# Varying a minibinder against a putative aldolase

The target was a putative 4-hydroxy-4-methyl-2-oxoglutarate aldolase.

Target sequence: MVHVRRTIERADKSVIAMFAEVSPALAHEAMGRTGAMDAGLKPIYSGMKVCGPAITAQCHPGDNVMLHKALALAQPGDVIVASMGLVDTGAWGEVLTTSAVARGVAGLVIDGMVRDGLGIKNLGFPVFSRGLCMKGTVKETIGLVNHPICCGGVTVNPGDIVIGDDDGVVVIPRANATEELIRRCHDREQREHEMMERLRAGVTTLDLLGLDAMLKAKGLQEEG

Starting binder sequence: MVMEKMKRFLKKFFRALRLWKREAKATGTLGSEKGKRDLRIMRRFFKKFMKKFKRDYKKELAAQ

Predicted complex (target, then binder):
């Protein structure tokens, strides 16, 4: 079987740059509430942001050799997206971060844990994980690079666009990474700004969204 | 209103354009066929938005 695919298809850089201005939550809603990784995947420090095409790695639990392989193949602007399985090991630390920064990698999203948190923060490299863990890994077991993986309960194909902020991580399938989706994100953002202006003027969310009529139709009983 | 929509879009669009251009210069791809394709994509997206903005602005004025 082929373990490593050295090349992947990526969205145009201009498309990636435009998606970098879109929040994960906004993209999630614009895609019909799809693509969001589970809530356990958060930035290791508040304020970290990531946007780029996925280089995927499937690691054997407790073994990070395929992270090293994926990093060697990554191109500037790529996001490494990895699954380590359900083990408490720090699969990524300051050494790998130093290399990732030198190679222009945009960040890491790992269904697993990392270590050297302060060192990573000081290098300015965005990392999204399930947390920090000091336990070391081995480098002995062949996994996969640039195959479909499951990360945070979401299938990630090589080249999919990954966007992350404090709310978490959303995956945009490469086929859906279109000008039309970007436009829908902007339209939704504009509608939300308009709603907020009306709310600041005193309109309630109930009135703005017509929720009383919906609640009445469903049989809401009120006293008073 | 429509003008605030335009301002928000322009801020994000030109920030994305500057980010793209910086990376394209750093990688030597600015004048390449790939770089030209990227510029066409961004120009097309901008033109579509400006066309929509003009329609929306005209409607806002007519409603006053």
């Amino acid at each position: 079987m082929v373990h490593v695919r050295r090349t992947i298809e990526r969205a145009d850089k201009s498309v990636i740059a435009m998606f970098a201005e879109v929040s994960p939550a906004l993209a999630h809603e614009a895609m019909g509430r799809t693509g969001a990784m589970d809530a356990g995947l958060k930035p290791i420090y508040s304020g970290m942001k990531v946007c780029g095409p996925a280089i995927t790695a499937q690691c054997h639990p407790g073994d990070n050799v395929m992270l090293h392989k994926a990093l060697a193949l990554a191109q500037p602007g790529d996001v490494i997206v990895a699954s380590m399985g359900l083990v408490d090991t720090g699969a990524w630390g300051e050494v790998l971060t130093t290399s990732a920064v030198a190679r222009g990698v945009a960040g890491l999203v790992i269904d697993g844990m990392v270590r050297d948190g302060l060192g990573i923060k000081n290098l300015g490299f965005p990392v999204f994980s399930r947390g920090l863990c000091m336990k070391g890994t081995v480098k002995e077991t062949i996994g996969l690079v640039n195959h479909p993986i499951c990360c945070g309960g979401v299938t990630v194909n090589p080249g999919d666009i990954v966007i992350g902020d404090d709310d978490g991580v959303v995956v945009i399938p490469r086929a859906n990474a279109t000008e039309e989706l970007i436009r829908r994100c902007h339209d939704r953002e504009q509608r939300e700004h308009e709603m907020m202006e009306r709310l600041r003027a005193g309109v309630t969310t109930l009135d703005l969204l017509g929720l009383d009529a919906m609640l009445k139709a469903k049989g809401l009983q009120e006293e008073g | 209103m429509v003008m605030e929509k335009m301002k928000r879009f322009l801020k994000k669009f030109f920030r994305a354009l500057r980010l793209w251009k910086r990376e394209a210069k750093a990688t030597g791809t600015l004048g390449s066929e790939k770089g030209k394709r990227d510029l066409r994509i961004m120009r097309r997206f901008f033109k579509k938005f400006m066309k929509k903005f003009k329609r929306d602005y005209k409607k806002e004025l007519a409603a006053q």

All structures and outcomes described here were computed, and none was measured.

1. F9I, in the binder's first helix, made predicted binding far weaker, and the starting design remained the current lead. Binder Phe9 had no consistent contact with the target, yet with isoleucine there the complex could not be modelled reliably. The contacts did not explain this, although the aromatic ring may have supported the binder's own fold.

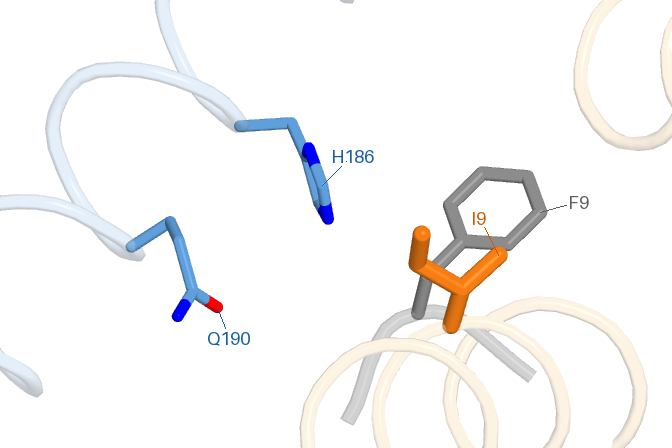
F9I is shown with the old side chain in gray, the new one in orange, and target His186 and Gln190 in blue. Dashes in these pictures mark polar contacts in a single prediction; the text goes by what most predictions agree on, which may be fewer bonds.

2. K48Y, in the second helix, gave a better predicted binder, which became the current lead. Binder Lys48 had formed a salt bridge with target Glu179, whereas tyrosine lay against target Arg183 and Asp187 and hydrogen-bonded to the aspartate. Among other shifts, binder Phe49 gained contact with target Arg183. A ring offering both a packing surface and a hydroxyl group probably suited this stretch of target helix better than a flexible charged chain.

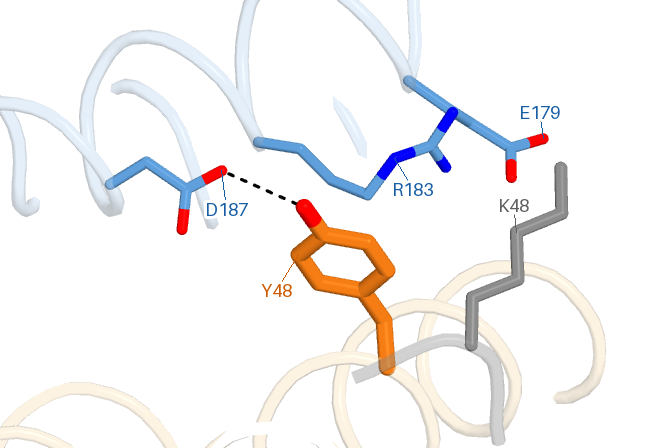
K48Y is shown with target Glu179, Arg183 and Asp187.

3. F53R, further along the second helix, was predicted to diminish binding sharply and was dropped. Binder Phe53 had rested against target Gln190, and the arginine variant found no dependable binding position. Although glutamine is polar, its methylene groups and flat amide can pack against a ring, and arginine may have been a poor substitute for that surface.

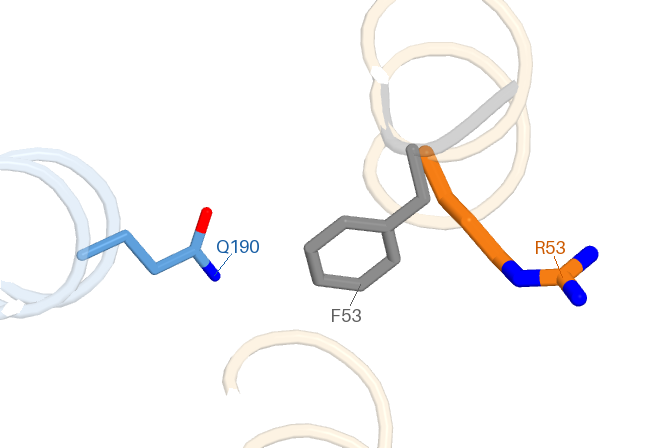
F53R is overlaid on the earlier design's pose, beside target Gln190.

4. With K12M, in the first helix, predicted affinity was much lower than that of the current lead. Binder Lys12 had formed a salt bridge with target Glu189, while also touching target Glu21 and hydrogen-bonding to its backbone. Methionine is similar in length but can supply neither the charge nor the hydrogen bond donor, which may be why the variant's placement was uncertain. Lysine was kept.

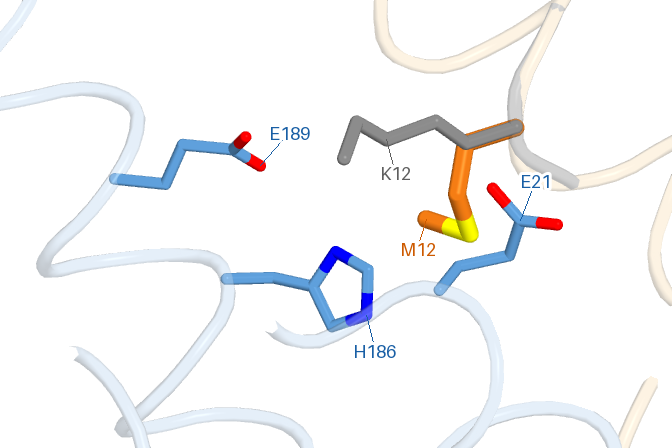
K12M is overlaid on the earlier design's pose, with target Glu21, His186 and Glu189.

5. R44N, in the second helix, left the modelled interaction far weaker, so the current lead stood. Binder Arg44 had made a salt bridge with target Glu179, and no convincing complex emerged with the short, neutral asparagine. Since K48Y had already removed another bridge to that glutamate, the arginine's charge and reach may have been especially valuable.

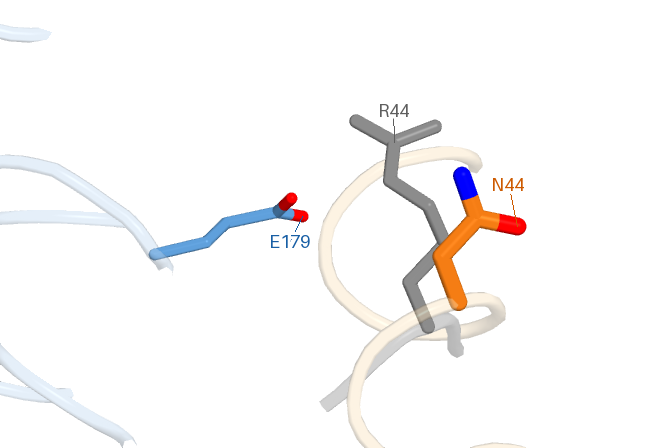
R44N is shown beside target Glu179.

6. I41V, also in the second helix, produced a much poorer predicted binder and was set aside. Binder Ile41 had spanned target Asp12, Ser14 and Glu179, but valine reached only Glu179. Nearby, binder Arg37 stopped packing against target Asp12, and binder Asp38 lost its packing and backbone hydrogen bond with target Lys13. Removing a single carbon seemed to loosen the surrounding patch.

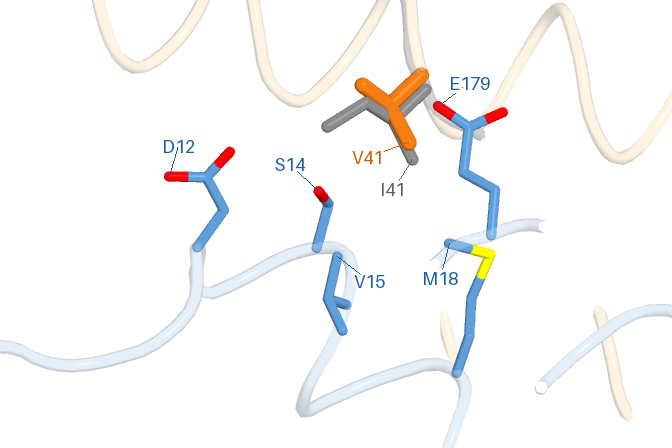
I41V is shown among target Asp12, Ser14, Val15, Met18 and Glu179.

7. K5R in the first helix and K34E in the second together made predicted binding stronger, and both entered the current lead. Binder Lys5 had formed a salt bridge with target Glu194, while arginine lay along target His193 and Glu194 and paired with Glu197. Binder Lys34 had lacked a regular partner, but glutamate there formed a salt bridge with target Lys13. Both mutations matched opposite charges, though this variant could not separate their contributions.

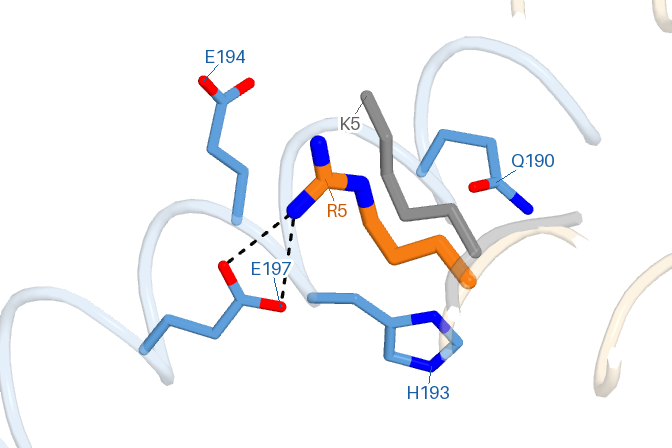
K5R is shown with target Gln190, His193, Glu194 and Glu197.

8. F49D, in the second helix, lowered predicted affinity greatly and was not retained. Binder Phe49 had packed against target Arg183, His186 and Asp187, and with aspartate the binder could not be placed with confidence. The likely costs were the loss of a broad ring and the arrival of a negative charge near target Asp187, for which the neighboring arginine apparently did not compensate.

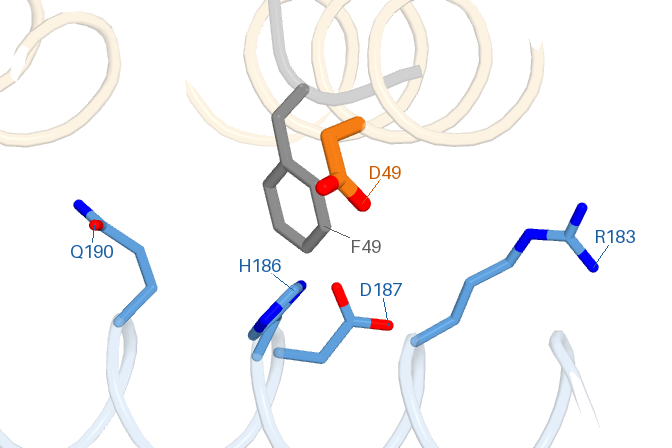
F49D is shown with target Arg183, His186, Asp187 and Gln190.

9. F45L, a helical turn earlier, was predicted to boost binding and joined the current lead. Binder Phe45 had contacted target Met18, Ile182, Arg183 and His186, of which leucine kept only the hydrophobic Met18 and Ile182. Binder Phe49 lost contact with target Asp187, but binder Phe13, Ile41 and Lys52 gained packing against target Met18, Val15 and Asp187, respectively. The smaller side chain may have let its neighbors settle closer while still covering the nonpolar patch.

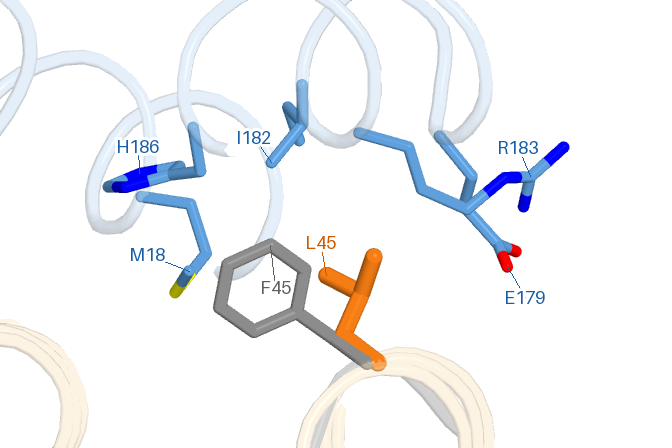
F45L is shown among target Met18, Glu179, Ile182, Arg183 and His186.

10. With E23L, in the first helix, the modelled interaction got stronger, and this variant became the current lead. Binder Glu23 had only grazed target Lys13 and Gly77, and leucine was just as lightly engaged with those residues and with target Pro76. Such faint contacts did not account for the gain. Leucine's preference for helices, or the removal of a charge beside the target loop, might have contributed.

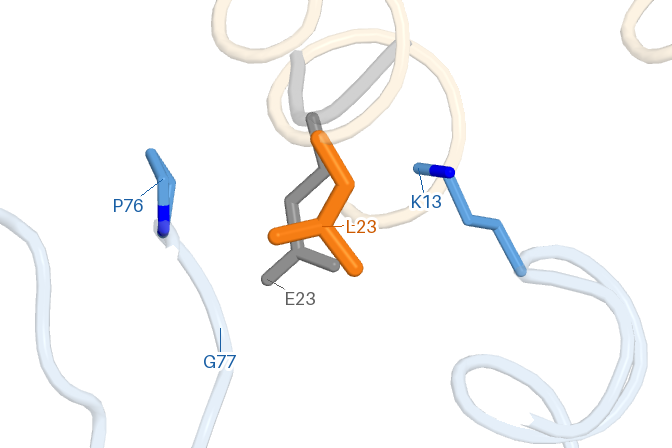
E23L is shown with target Lys13, Pro76 and Gly77.

11. R5N, in the first helix, left predicted binding about the same, so the current lead kept its arginine. Binder Arg5 had packed against target Gln190, His193 and Glu194 and formed a salt bridge with Glu197. Asparagine still touched Gln190 and hydrogen-bonded to Glu194. The salt bridge thus appeared dispensable, which suggested, without proving it, that K34E had mattered in the seventh variant.

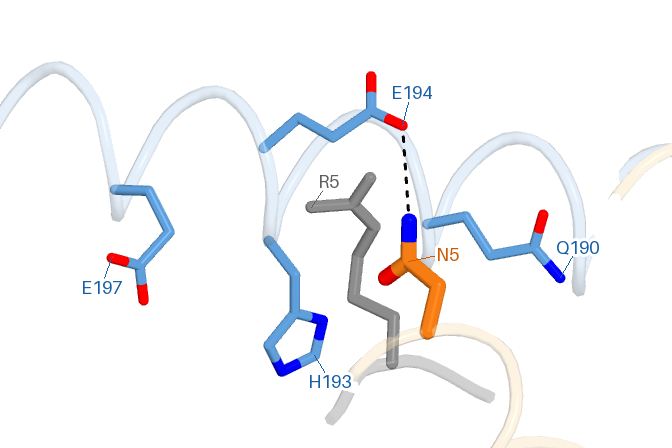
R5N is shown with target Gln190, His193, Glu194 and Glu197.

12. After I41R, in the second helix, predicted affinity was essentially unchanged, and isoleucine stayed. Binder Ile41 had contacted target Asp12, Ser14, Val15 and Glu179. Arginine engaged the same residues, with a salt bridge to Asp12 and a hydrogen bond to Ser14, but binder Asp38 lost its hold on target Lys13, perhaps offsetting those gains. Taken with I41V, this implied that reach mattered more here than a purely hydrophobic side chain.

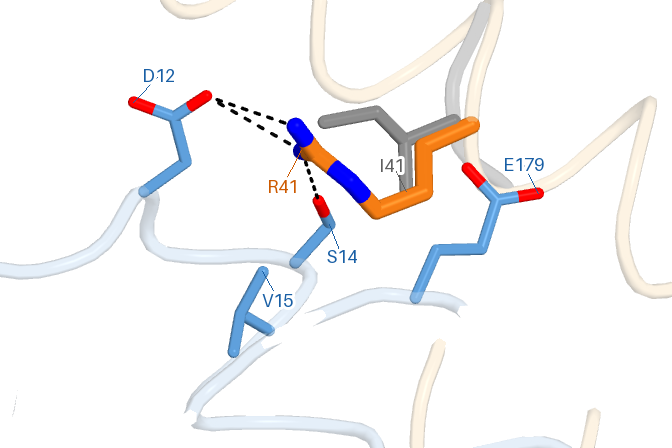
I41R is shown among target Asp12, Ser14, Val15 and Glu179.

13. Y48K, which restored the starting residue in the second helix, gave a far poorer predicted binder than the current lead. Binder Tyr48 had packed against target Arg183 and Asp187 and hydrogen-bonded to the latter, and lysine yielded no reliable arrangement of the complex. This agreed with the second variant in favoring tyrosine, which was kept. Lysine had been compatible with a modelled interface in the starting design, so its effect may have depended on the other mutations.

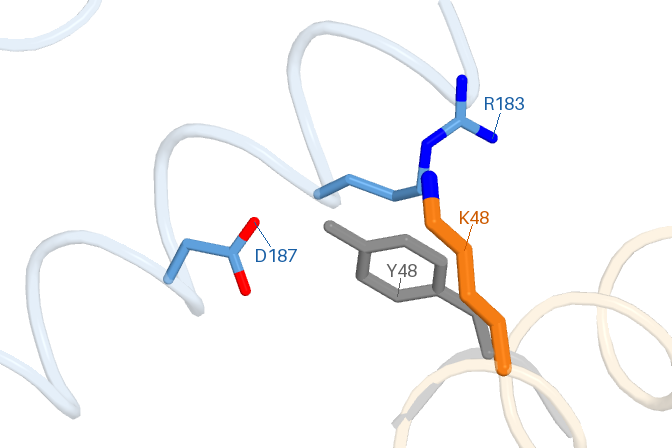
Y48K is overlaid on the earlier design's pose, with target Arg183 and Asp187.

14. D38L, in the second helix, was predicted to diminish binding severely and was discarded. Binder Asp38 had sat near the like charge of target Asp12, but it had hydrogen-bonded to the backbone of target Lys13 and Ser14 and to the Ser14 side chain. Leucine merely touched these residues, and binder Ile41 lost contact with target Asp12, Ser14 and Val15. Aspartate is well suited to capping the exposed backbone amides at the start of a helix, and that role probably outweighed the repulsion.

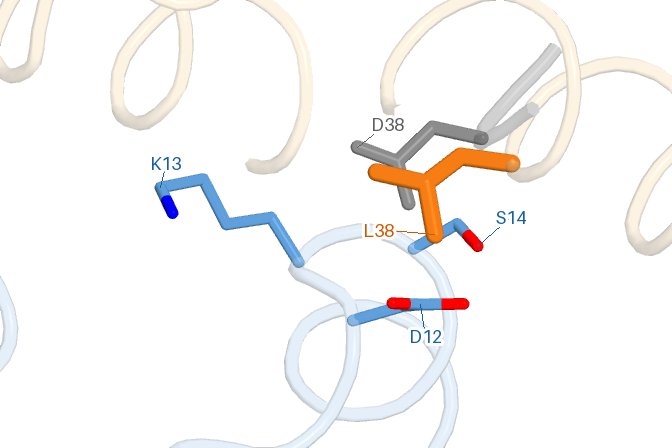
D38L is shown with target Asp12, Lys13 and Ser14.

15. Y48E, in the second helix, made predicted binding much weaker, leaving the current lead unchanged. Without the contacts of binder Tyr48 to target Arg183 and Asp187, the binder's position was again unresolved. Glutamate could in principle have paired with the arginine, but it may also have repelled the aspartate. Since both charges fared poorly at this position, tyrosine's ring and hydroxyl seemed the better match.

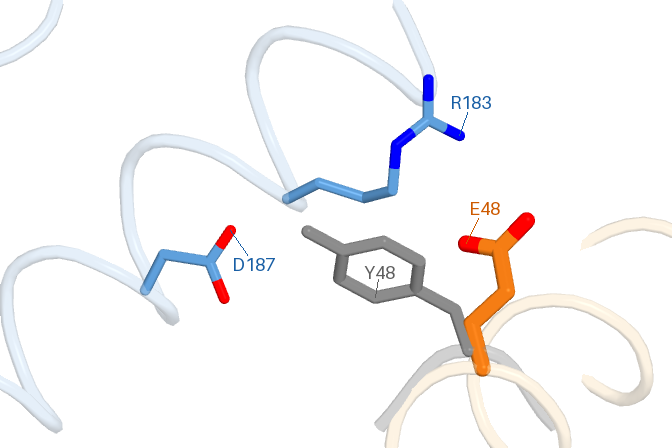
Y48E is overlaid on the earlier design's pose, with target Arg183 and Asp187.

The best design overall was the tenth variant, which carried K5R, E23L, K34E, F45L and K48Y. Its predicted binding was far stronger than that of the starting design, and its interface was modelled with confidence.

Final binder sequence: MVMERMKRFLKKFFRALRLWKRLAKATGTLGSEEGKRDLRIMRRLFKYFMKKFKRDYKKELAAQ

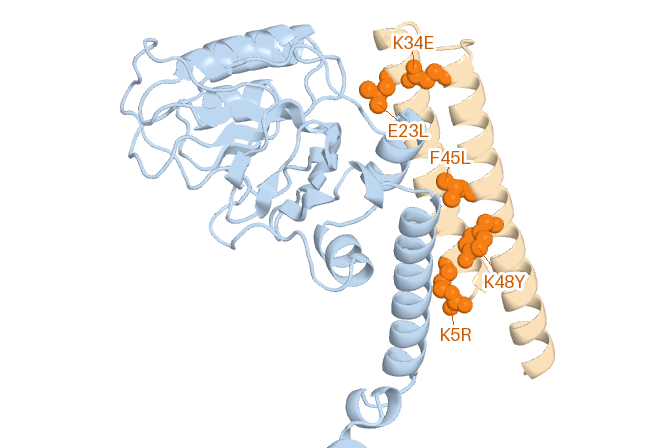
The whole final complex is shown with the target in pale blue, the binder in pale orange, and the side chains that differ from the start as orange spheres.

Against this target, the predictions favored a row of packing side chains along the binder's second helix. Position 41 needed the reach of isoleucine or arginine to span target Asp12 and Glu179, and position 45 did better with leucine than phenylalanine against target Met18 and Ile182. Aromatic rings were preferred at binder Tyr48, Phe49 and Phe53, facing the target helix from Arg183 to Gln190.

Around that row, the predictions favored specific polar partners: binder Asp38 for target Lys13 and Ser14, and the long, positive binder Lys12 and Arg44 for target Glu189 and Glu179, respectively. Binder Glu34 opposite target Lys13 may also have helped. Binder Phe9 and Leu23 were preferred for reasons the contacts left unclear, while position 5 accepted arginine or asparagine. The changes to avoid, by these predictions, were replacing the aromatic rings with charged side chains, shortening position 41, neutralizing positions 12 or 44, and trading the hydrogen bonds at position 38 for hydrophobic contact.